Researcher: The target is an HPt domain-containing protein from Duganella, possibly a single domain of it: MSTAIYQAIDPAVLMRLAGDRSTFRVLAQTFMEHAPELFRQLVSALQRGDYAAIGRLSHSLKGMTTLVGADRLTAQLQALEVAARSQQPAETPELGRLFMQVLTEVTASVEDDSIAA

The starting design is a 92-residue minibinder: SVREILAAADSDDYEGFEILENFFLPRAPDSEREPLKKLLERMKEAFYEIFKNKDDGDFEEAVKKMTEEERKELDRIFAMFDLLLLRFEKLQ

A model of the two together, with the target as the first chain:
């Protein structure tokens, strides 16, 4: 049994959807290219209390995090989206740390030839 | 945007996939083209499988009849579609 490298994501989720390693790498790289900017925009919206933007950005980023099996981050984004619809804040403990952990693990998964569906 | 095209294509089940296949896919790097084509075919088959036994020609009614598992699968297909759109838009 190989060691559990992935604590914040489940790369088998994306691998099942991708169907092969070449496609997996393309999709994981696309996540790496776009998720950080979405996250920065979400943080900015949180700082401004802009609930419309919080809702849109949480929803968009949640789609991406679902694909990489990032269940804990996906749950926090869902809570933000739901709260934003009612113009309410939500508690998102360690959102930034969790996002960076997800990003780190997705990055590692690009070079991990052992991932199987 | 391409997302607006997809929203309009709710009444035309495969128009979004045709745009990806006919316009964006030929512009992908050679090494990615065949894997992405296979992915799009799997996505179309999964999409068809969800809807083939539901009310024909009425997407809104078909969505109402979906099981929770089918809805989760549809959400994953749309999320994957969005991710591919981001990839292909960058390649343009």
């Amino acid at each position: 049994m190989s060691t559990a490298i992935y604590q914040a994501i489940d790369p088998a989720v994306l691998m099942r959807l991708a169907g092969d390693r070449s496609t997996f790498r393309v999709l994981a790289q696309t996540f790496m290219e776009h998720a950080p900017e979405l996250f920065r925009q979400l943080v900015s919206a949180l700082q401004r209390g802009d609930y419309a933007a919080i809702g849109r950005l949480s929803h968009s980023l949640k789609g991406m995090t679902t694909l990489v099996g990032a269940d804990r981050l996906t749950a926090q984004l869902q809570a933000l989206e739901v709260a934003a619809r009612s113009q309410q804040p939500a508690e998102t403990p360690e959102l930034g740390r969790l996002f960076m952990q997800v990003l780190t693990e997705v990055t590692a998964s690009v070079e991990d030839d052992s991932i199987a569906a | 945007s391409v997302r607006e095209i997809l929203a309009a294509a709710d009444s035309d089940d495969y128009e979004g996939f045709e745009i990806l296949e006919n316009f964006f896919l030929p512009r992908a790097p050679d090494s990615e083209r065949e894997p992405l084509k296979k992915l799009l075919e799997r996505m179309k088959e999964a999409f068809y499988e969800i809807f083939k036994n539901k009310d024909d020609g009425d997407f809104e009614e078909a969505v109402k009849k979906m099981t929770e598992e089918e809805r989760k699968e549809l959400d994953r297909i749309f999320a994957m579609f969005d991710l591919l759109l981001l990839r292909f838009e960058k390649l343009q």

Which site is involved?

Modeller: A mostly helical patch of the target, taking in residues from V13 to H34, with loop residues G19 and D20, and from G63 to L67. Every structure and every effect on binding here is a computational prediction, not a measurement. The starting design has no reliably predicted placement on the target.

Researcher: What's the likely effect of L36I in binder helix 3 together with R87S in helix 5?

Modeller: Likely a loss in binding. The placement stays uncertain, so contacts can't explain it, and the start remains the working design.

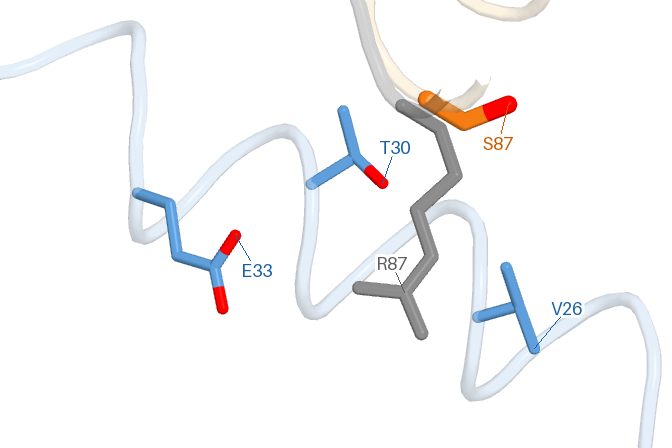
R87S near target V26, T30 and E33, with the old side chain gray, the new one orange and target residues blue. Here and below, any dashes link polar atoms that lie close in one sampled model; the text goes by what most predictions agree on, which may be fewer bonds.

Researcher: I need a binder at least as good as the working design. Does R42S, in helix 3, clear that bar?

Modeller: No, it is predicted to fall short. Serine gives up arginine's reach and charge, but there is still no dependable interface to interpret.

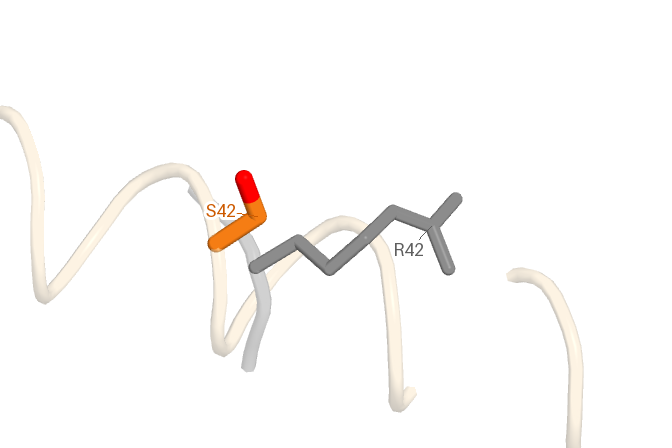
R42S, with the old binder laid onto the new pose and no target residue close enough to draw.

Researcher: Is L39I, also in helix 3, an improvement or a regression?

Modeller: A predicted regression, again without a settled placement. Isoleucine branches nearer the backbone and suits helices less well, which might matter.

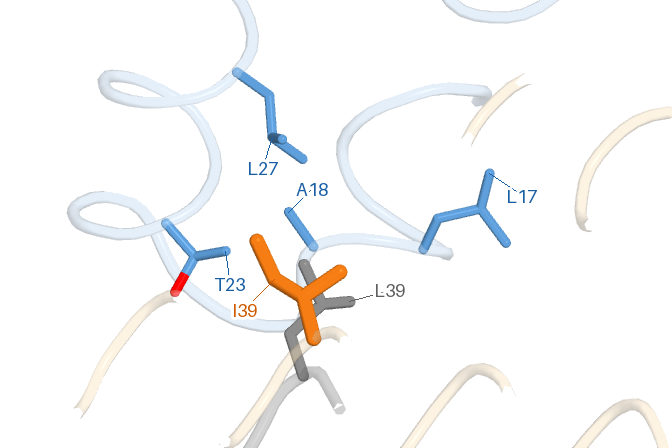
L39I with target L17, A18, T23 and L27.

Researcher: If that position became charged, with L39K, would binding suffer?

Modeller: Yes, it is expected to, and the placement remains unresolved. Both replacements fare worse, hinting that leucine's shape matters along with its hydrophobicity.

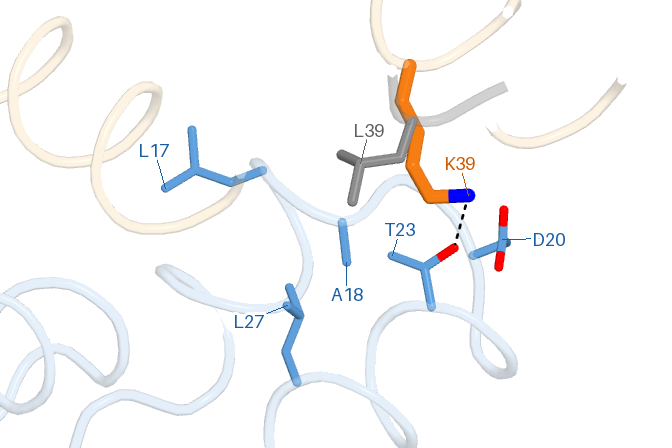
L39K with target L17, A18, D20, T23 and L27.

Researcher: Describe how P35M, earlier in helix 3, binds compared with the working design.

Modeller: It is predicted to bind far more tightly, and becomes the working design. The complex now has a defined arrangement, with M35 resting against target T23 and V26. Methionine offers a long, flexible hydrophobic side chain and restores the backbone NH that proline lacks. Better surface coverage, a changed helix or both could account for the gain.

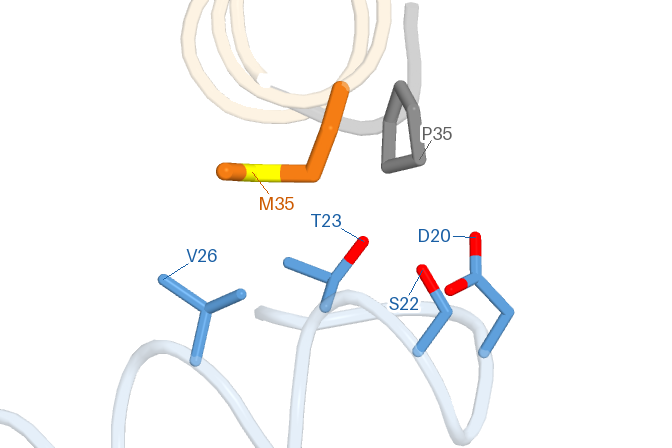
P35M with target D20, S22, T23 and V26.

Researcher: Binder N53 lies in a loop, with no consistent target contact. What's the likely effect of N53K?

Modeller: Likely no real change. The lysine also stays clear of the target, so its charge presumably finds no partner there. N53 stays.

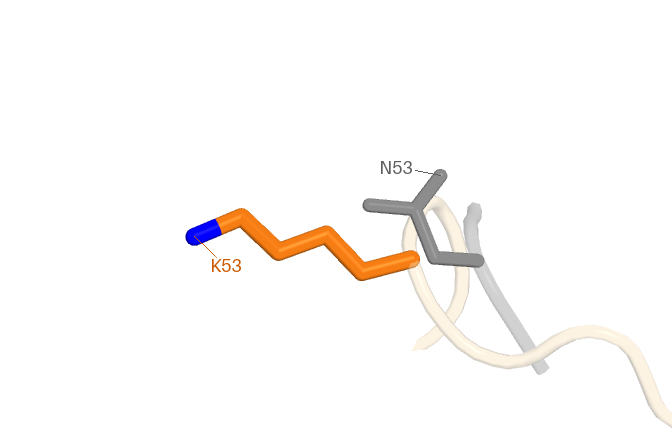
N53K, with no target residue close enough to draw.

Researcher: Neither E4 in helix 1 nor L74 in helix 5 engages the target. Does E4D with L74R clear the bar?

Modeller: No, its predicted binding falls short. Neither new residue engages it either, yet binder L86 loses target M64, and binder R87 loses its salt bridge to target E33. Replacing a hydrophobic leucine may disturb how helix 5 sits, though this trial can't separate the substitutions.

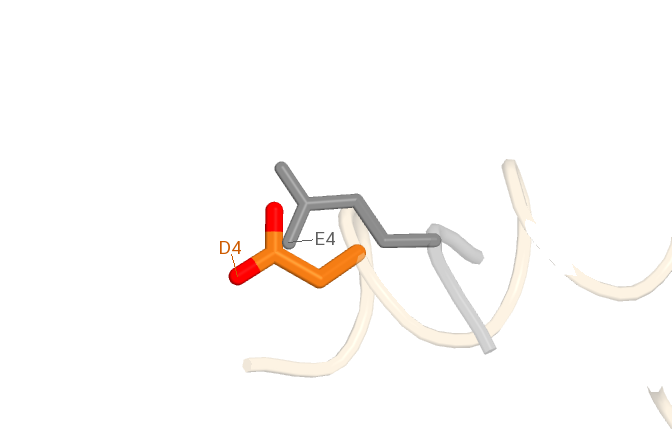
E4D, with no target residue close enough to draw.

Researcher: L86, in helix 5, lies against target H34 and M64. Is L86P an improvement or a regression?

Modeller: A large predicted regression. Proline holds neither contact. Binder L84 picks up target L27, but binder L39 loses it, and binder R42 and M80 lose their interactions with target L17. Proline probably distorts the helix, shifting the wider interface.

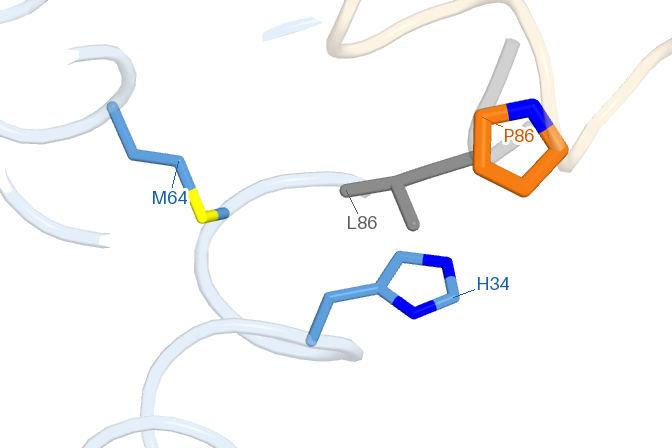
L86P with target H34 and M64.

Researcher: Binder R42 hydrogen-bonds to the backbone of target L17 and touches L17 and G19. Would binding suffer with R42Y?

Modeller: Yes, the prediction is that it would. Tyrosine still touches L17 but lacks the hydrogen bond. Binder K38 gains a salt bridge to target D20 and a hydrogen bond to T23, while binder L39, R76 and L86 lose contacts. Since serine also fared worse, the site seems to favor arginine's long reach and hydrogen-bond donors.

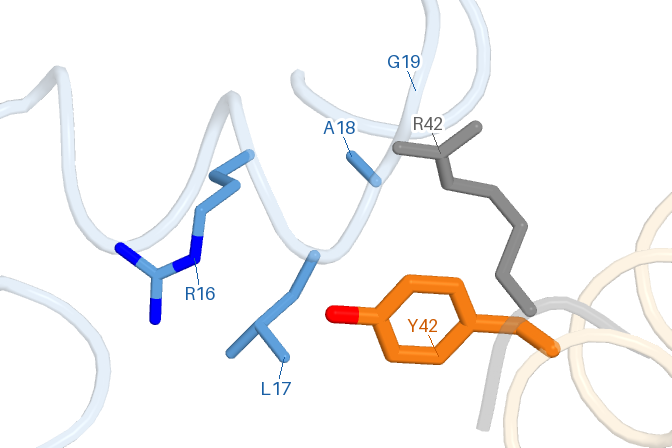
R42Y with target R16, L17, A18 and G19.

Researcher: In helix 5, E73 forms a salt bridge with target R16, and L86 meets target H34 and M64. How does E73A with L86K compare?

Modeller: It is modelled as binding more weakly, so it isn't kept. Alanine loses the bridge. K86 keeps leucine's partners and binder K90 reaches H34, but the bridge from binder R87 to target E33 disappears. The lost bridges or a charge beside hydrophobic M64 could be responsible.

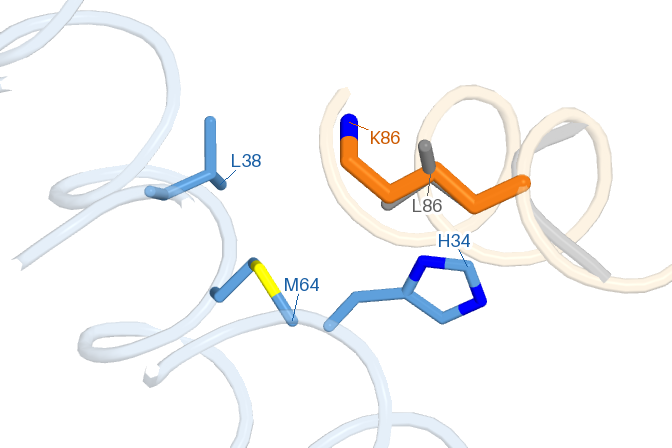
L86K with target H34, L38 and M64.

Researcher: A46 in helix 3 only grazes target L17, and loop residue E89 has no lasting target contact. What's the likely effect of A46K with E89P?

Modeller: Likely a gain in binding, and both substitutions join the working design. K46 lies against L17, as binder M43 and R76 now do, although binder E73 loses its bridge to target R16. P89 stays off the target. Lysine's hydrocarbon stem may help bury L17 and proline may stiffen the loop, but neither can be credited alone.

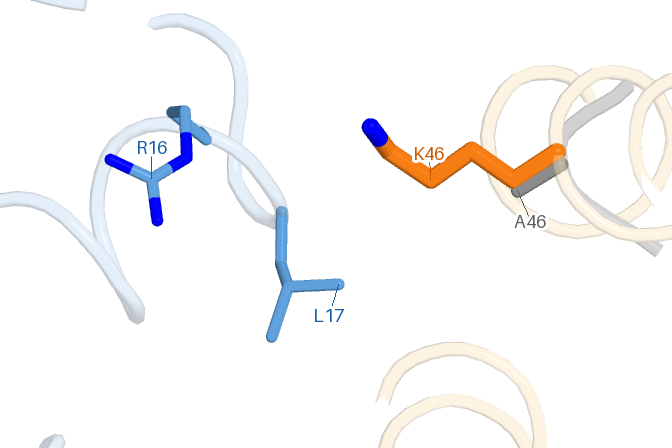
A46K with target R16 and L17.

Researcher: R76 in helix 5 touches target V13 and L17, close to the like charge of target R16. Binder E4 is away from the interface. Does E4D with R76L clear the bar?

Modeller: Yes, it roughly matches the working design in predicted binding, without replacing it. D4 stays remote. L76 keeps V13 and L17 and adds target T66 and L67. The E73 bridge returns, but binder K46 now sits near R16, so one repulsion may be traded for another.

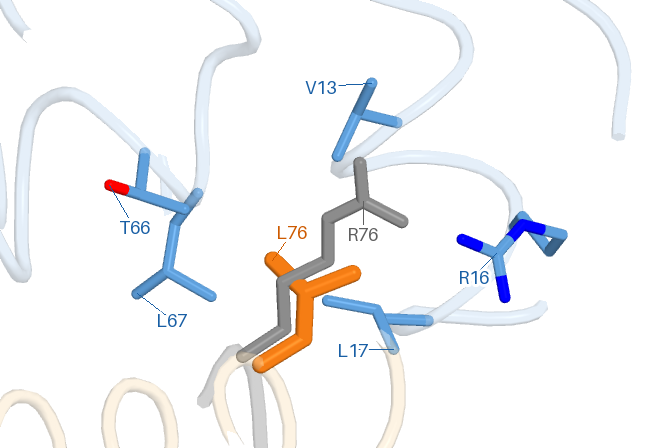
R76L with target V13, R16, L17, T66 and L67.

Researcher: Y14 in helix 2 makes no steady target contact, while M80 in helix 5 meets target L17, L27 and L67. Is Y14D with M80I an improvement or a regression?

Modeller: Neither; it is predicted to perform on par and isn't adopted. D14 stays off the target. The shorter I80 keeps L17 and L67 but misses L27, while binder R76 gains L67. This hydrophobic patch appears to tolerate some change of shape.

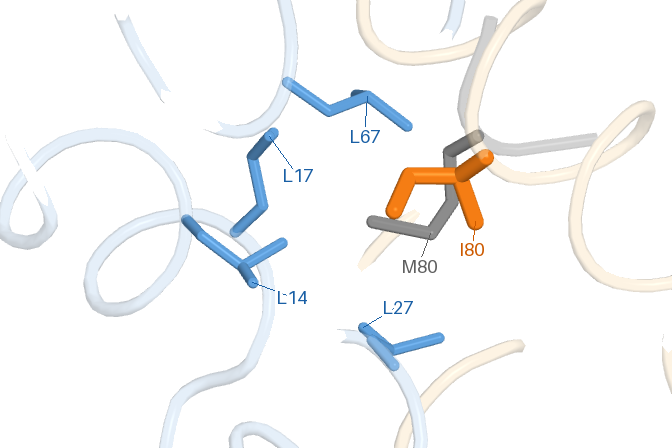
M80I with target L14, L17, L27 and L67.

Researcher: Take R76L alone, replacing the arginine beside target V13, R16 and L17. Would binding suffer?

Modeller: No, it is expected to hold steady, and R76 stays. Leucine again adds target T66 and L67, with the same charge rearrangement around R16. Arginine's stem may already supply enough nonpolar surface, so extra contacts need not improve the prediction.

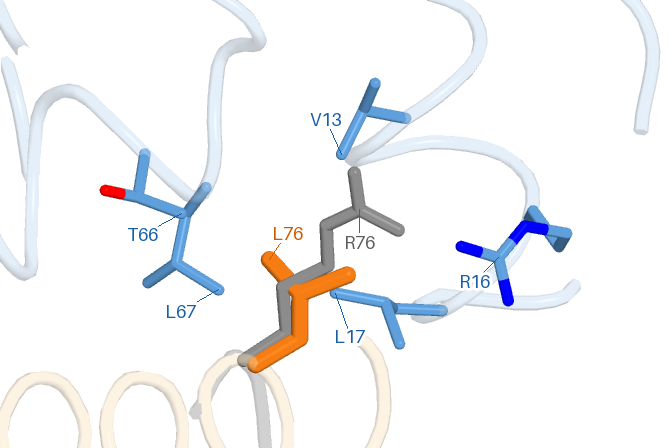
R76L with target V13, R16, L17, T66 and L67.

Researcher: Binder R42 now hydrogen-bonds to the backbone of target R16 and L17 and touches G19. Binder R87 lies across target V26 and T30 and bridges to E33. How does R42S with R87V compare?

Modeller: It is predicted to bind far more weakly. S42 keeps only the bond to L17, and V87 touches only T30. Binder M43 and R76 also let go of L17, and binder L83 of target M64. Short side chains probably can't replace arginine's combination of a long stem and polar tip, though each substitution's share is unknown.

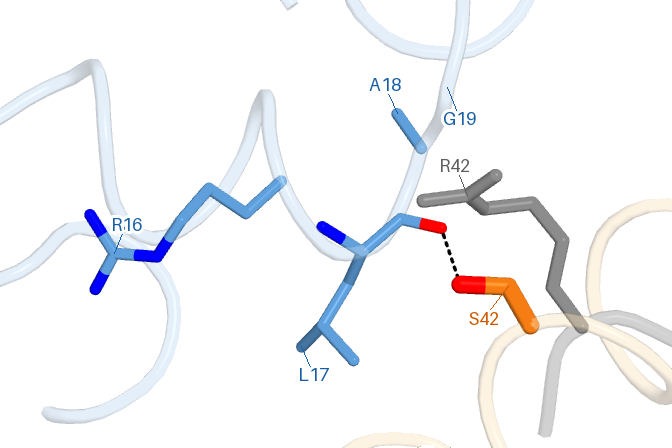
R42S with target R16, L17, A18 and G19.

Researcher: Binder loop residue D56 is clear of the target, and R76 touches target V13 and L17. What's the likely effect of D56S with R76L?

Modeller: Likely no real change, so the working design stands. S56 remains clear, and L76 meets target V13, T66 and L67 but not L17. Binder L39 loses target T23 and binder M43 loses L17, shifts the interface apparently absorbs.

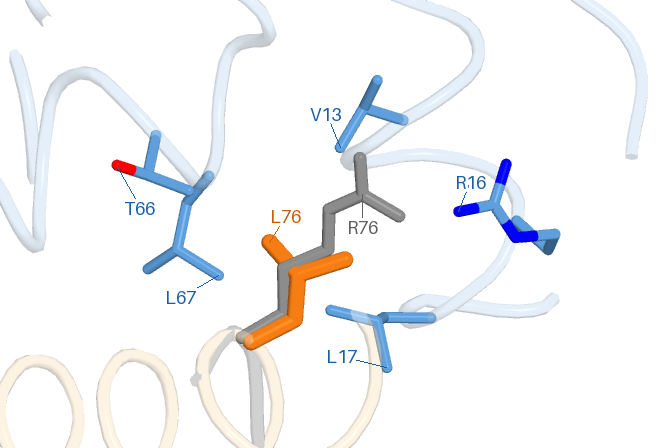
R76L with target V13, R16, L17, T66 and L67.

Researcher: Binder L86 covers target H34 and M64, and its neighbor R87 meets target V26, T30 and E33. Does L86V with R87S clear the bar?

Modeller: No, it falls far short in predicted binding. Valine keeps H34 but not M64. Serine hydrogen-bonds to T30, giving up V26 and the salt bridge. Shortening both side chains plausibly leaves this end of helix 5 poorly anchored.

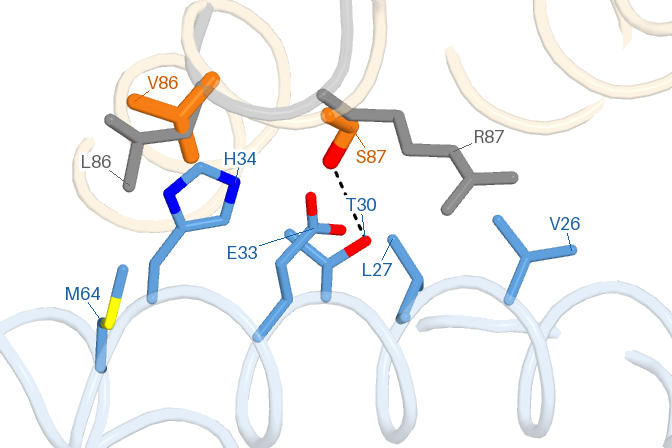
R87S and L86V with target V26, L27, T30, E33, H34 and M64.

Researcher: Binder L39 touches target T23 and L27, and L83 in helix 5 nestles among target L27, T30, M64 and L67. Is L39K with L83S an improvement or a regression?

Modeller: A large predicted regression, and the binder no longer has a reliable placement. Charged and small polar residues probably can't cover the hydrophobic surface around L27. L39K also fared worse alone, in the starting design, so L83S can't take all the blame.

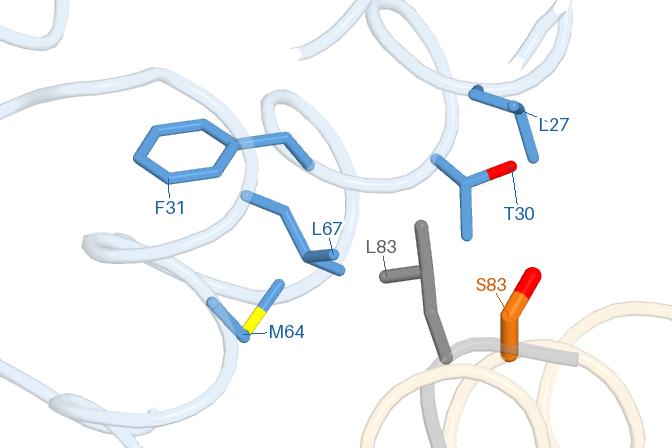
L83S, with the variant laid onto the earlier design's pose, beside target L27, T30, F31, M64 and L67.

Researcher: Binder K46 and R76 both touch target L17, with R76 also beside target V13 and R16. Would binding suffer with K46R and R76L?

Modeller: No, it is predicted to hold steady, and the working design is unchanged. R46 keeps L17 but brings its positive charge near R16, while L76 touches target V13, L17, T66 and L67. Added hydrophobic contact and the relocated repulsion may offset each other.

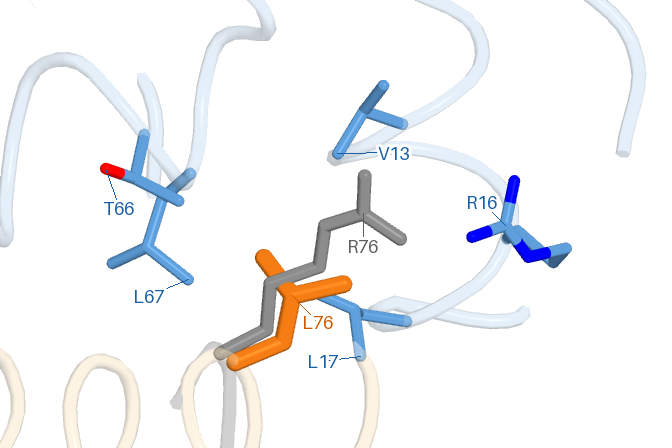
R76L with target V13, R16, L17, T66 and L67.

Researcher: Which design is best overall?

Modeller: The one carrying P35M, A46K and E89P, which has a confidently modelled interface and far better predicted binding than the start: SVREILAAADSDDYEGFEILENFFLPRAPDSEREMLKKLLERMKEKFYEIFKNKDDGDFEEAVKKMTEEERKELDRIFAMFDLLLLRFPKLQ

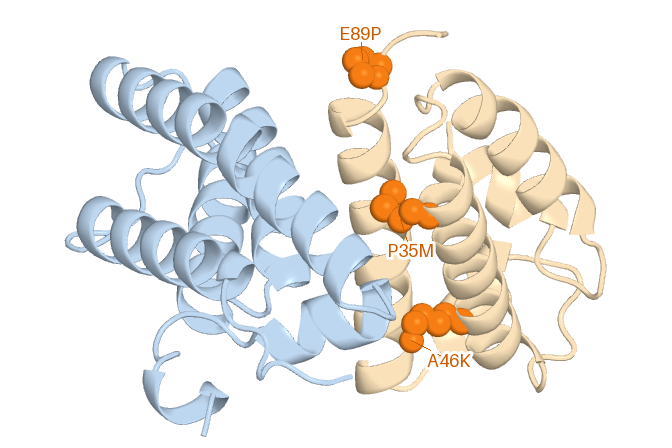
The final complex, with the target pale blue, the binder pale orange and side chains that differ from the start as orange spheres.

Researcher: What does this target want from a binder?

Modeller: The predictions favor two helices covering the hydrophobic surface formed by target L17, L27, M64 and L67. On binder helix 3, they favor methionine at 35 against target T23 and V26, leucine at 39, and long side chains at 43 and 46 against L17. On helix 5, A79, M80, L83 and L86 supply the nonpolar face. Position 80 appears to accept isoleucine, and 76 takes arginine or leucine.

Around that core, they favor long charged side chains: binder R42 reaching the backbone of target R16 and L17, binder R87 pairing with target E33, and binder K38 with target D20. They argue against proline at 35 or 86, shortening the arginines at 42 and 87, and charged or small polar replacements for the interface leucines.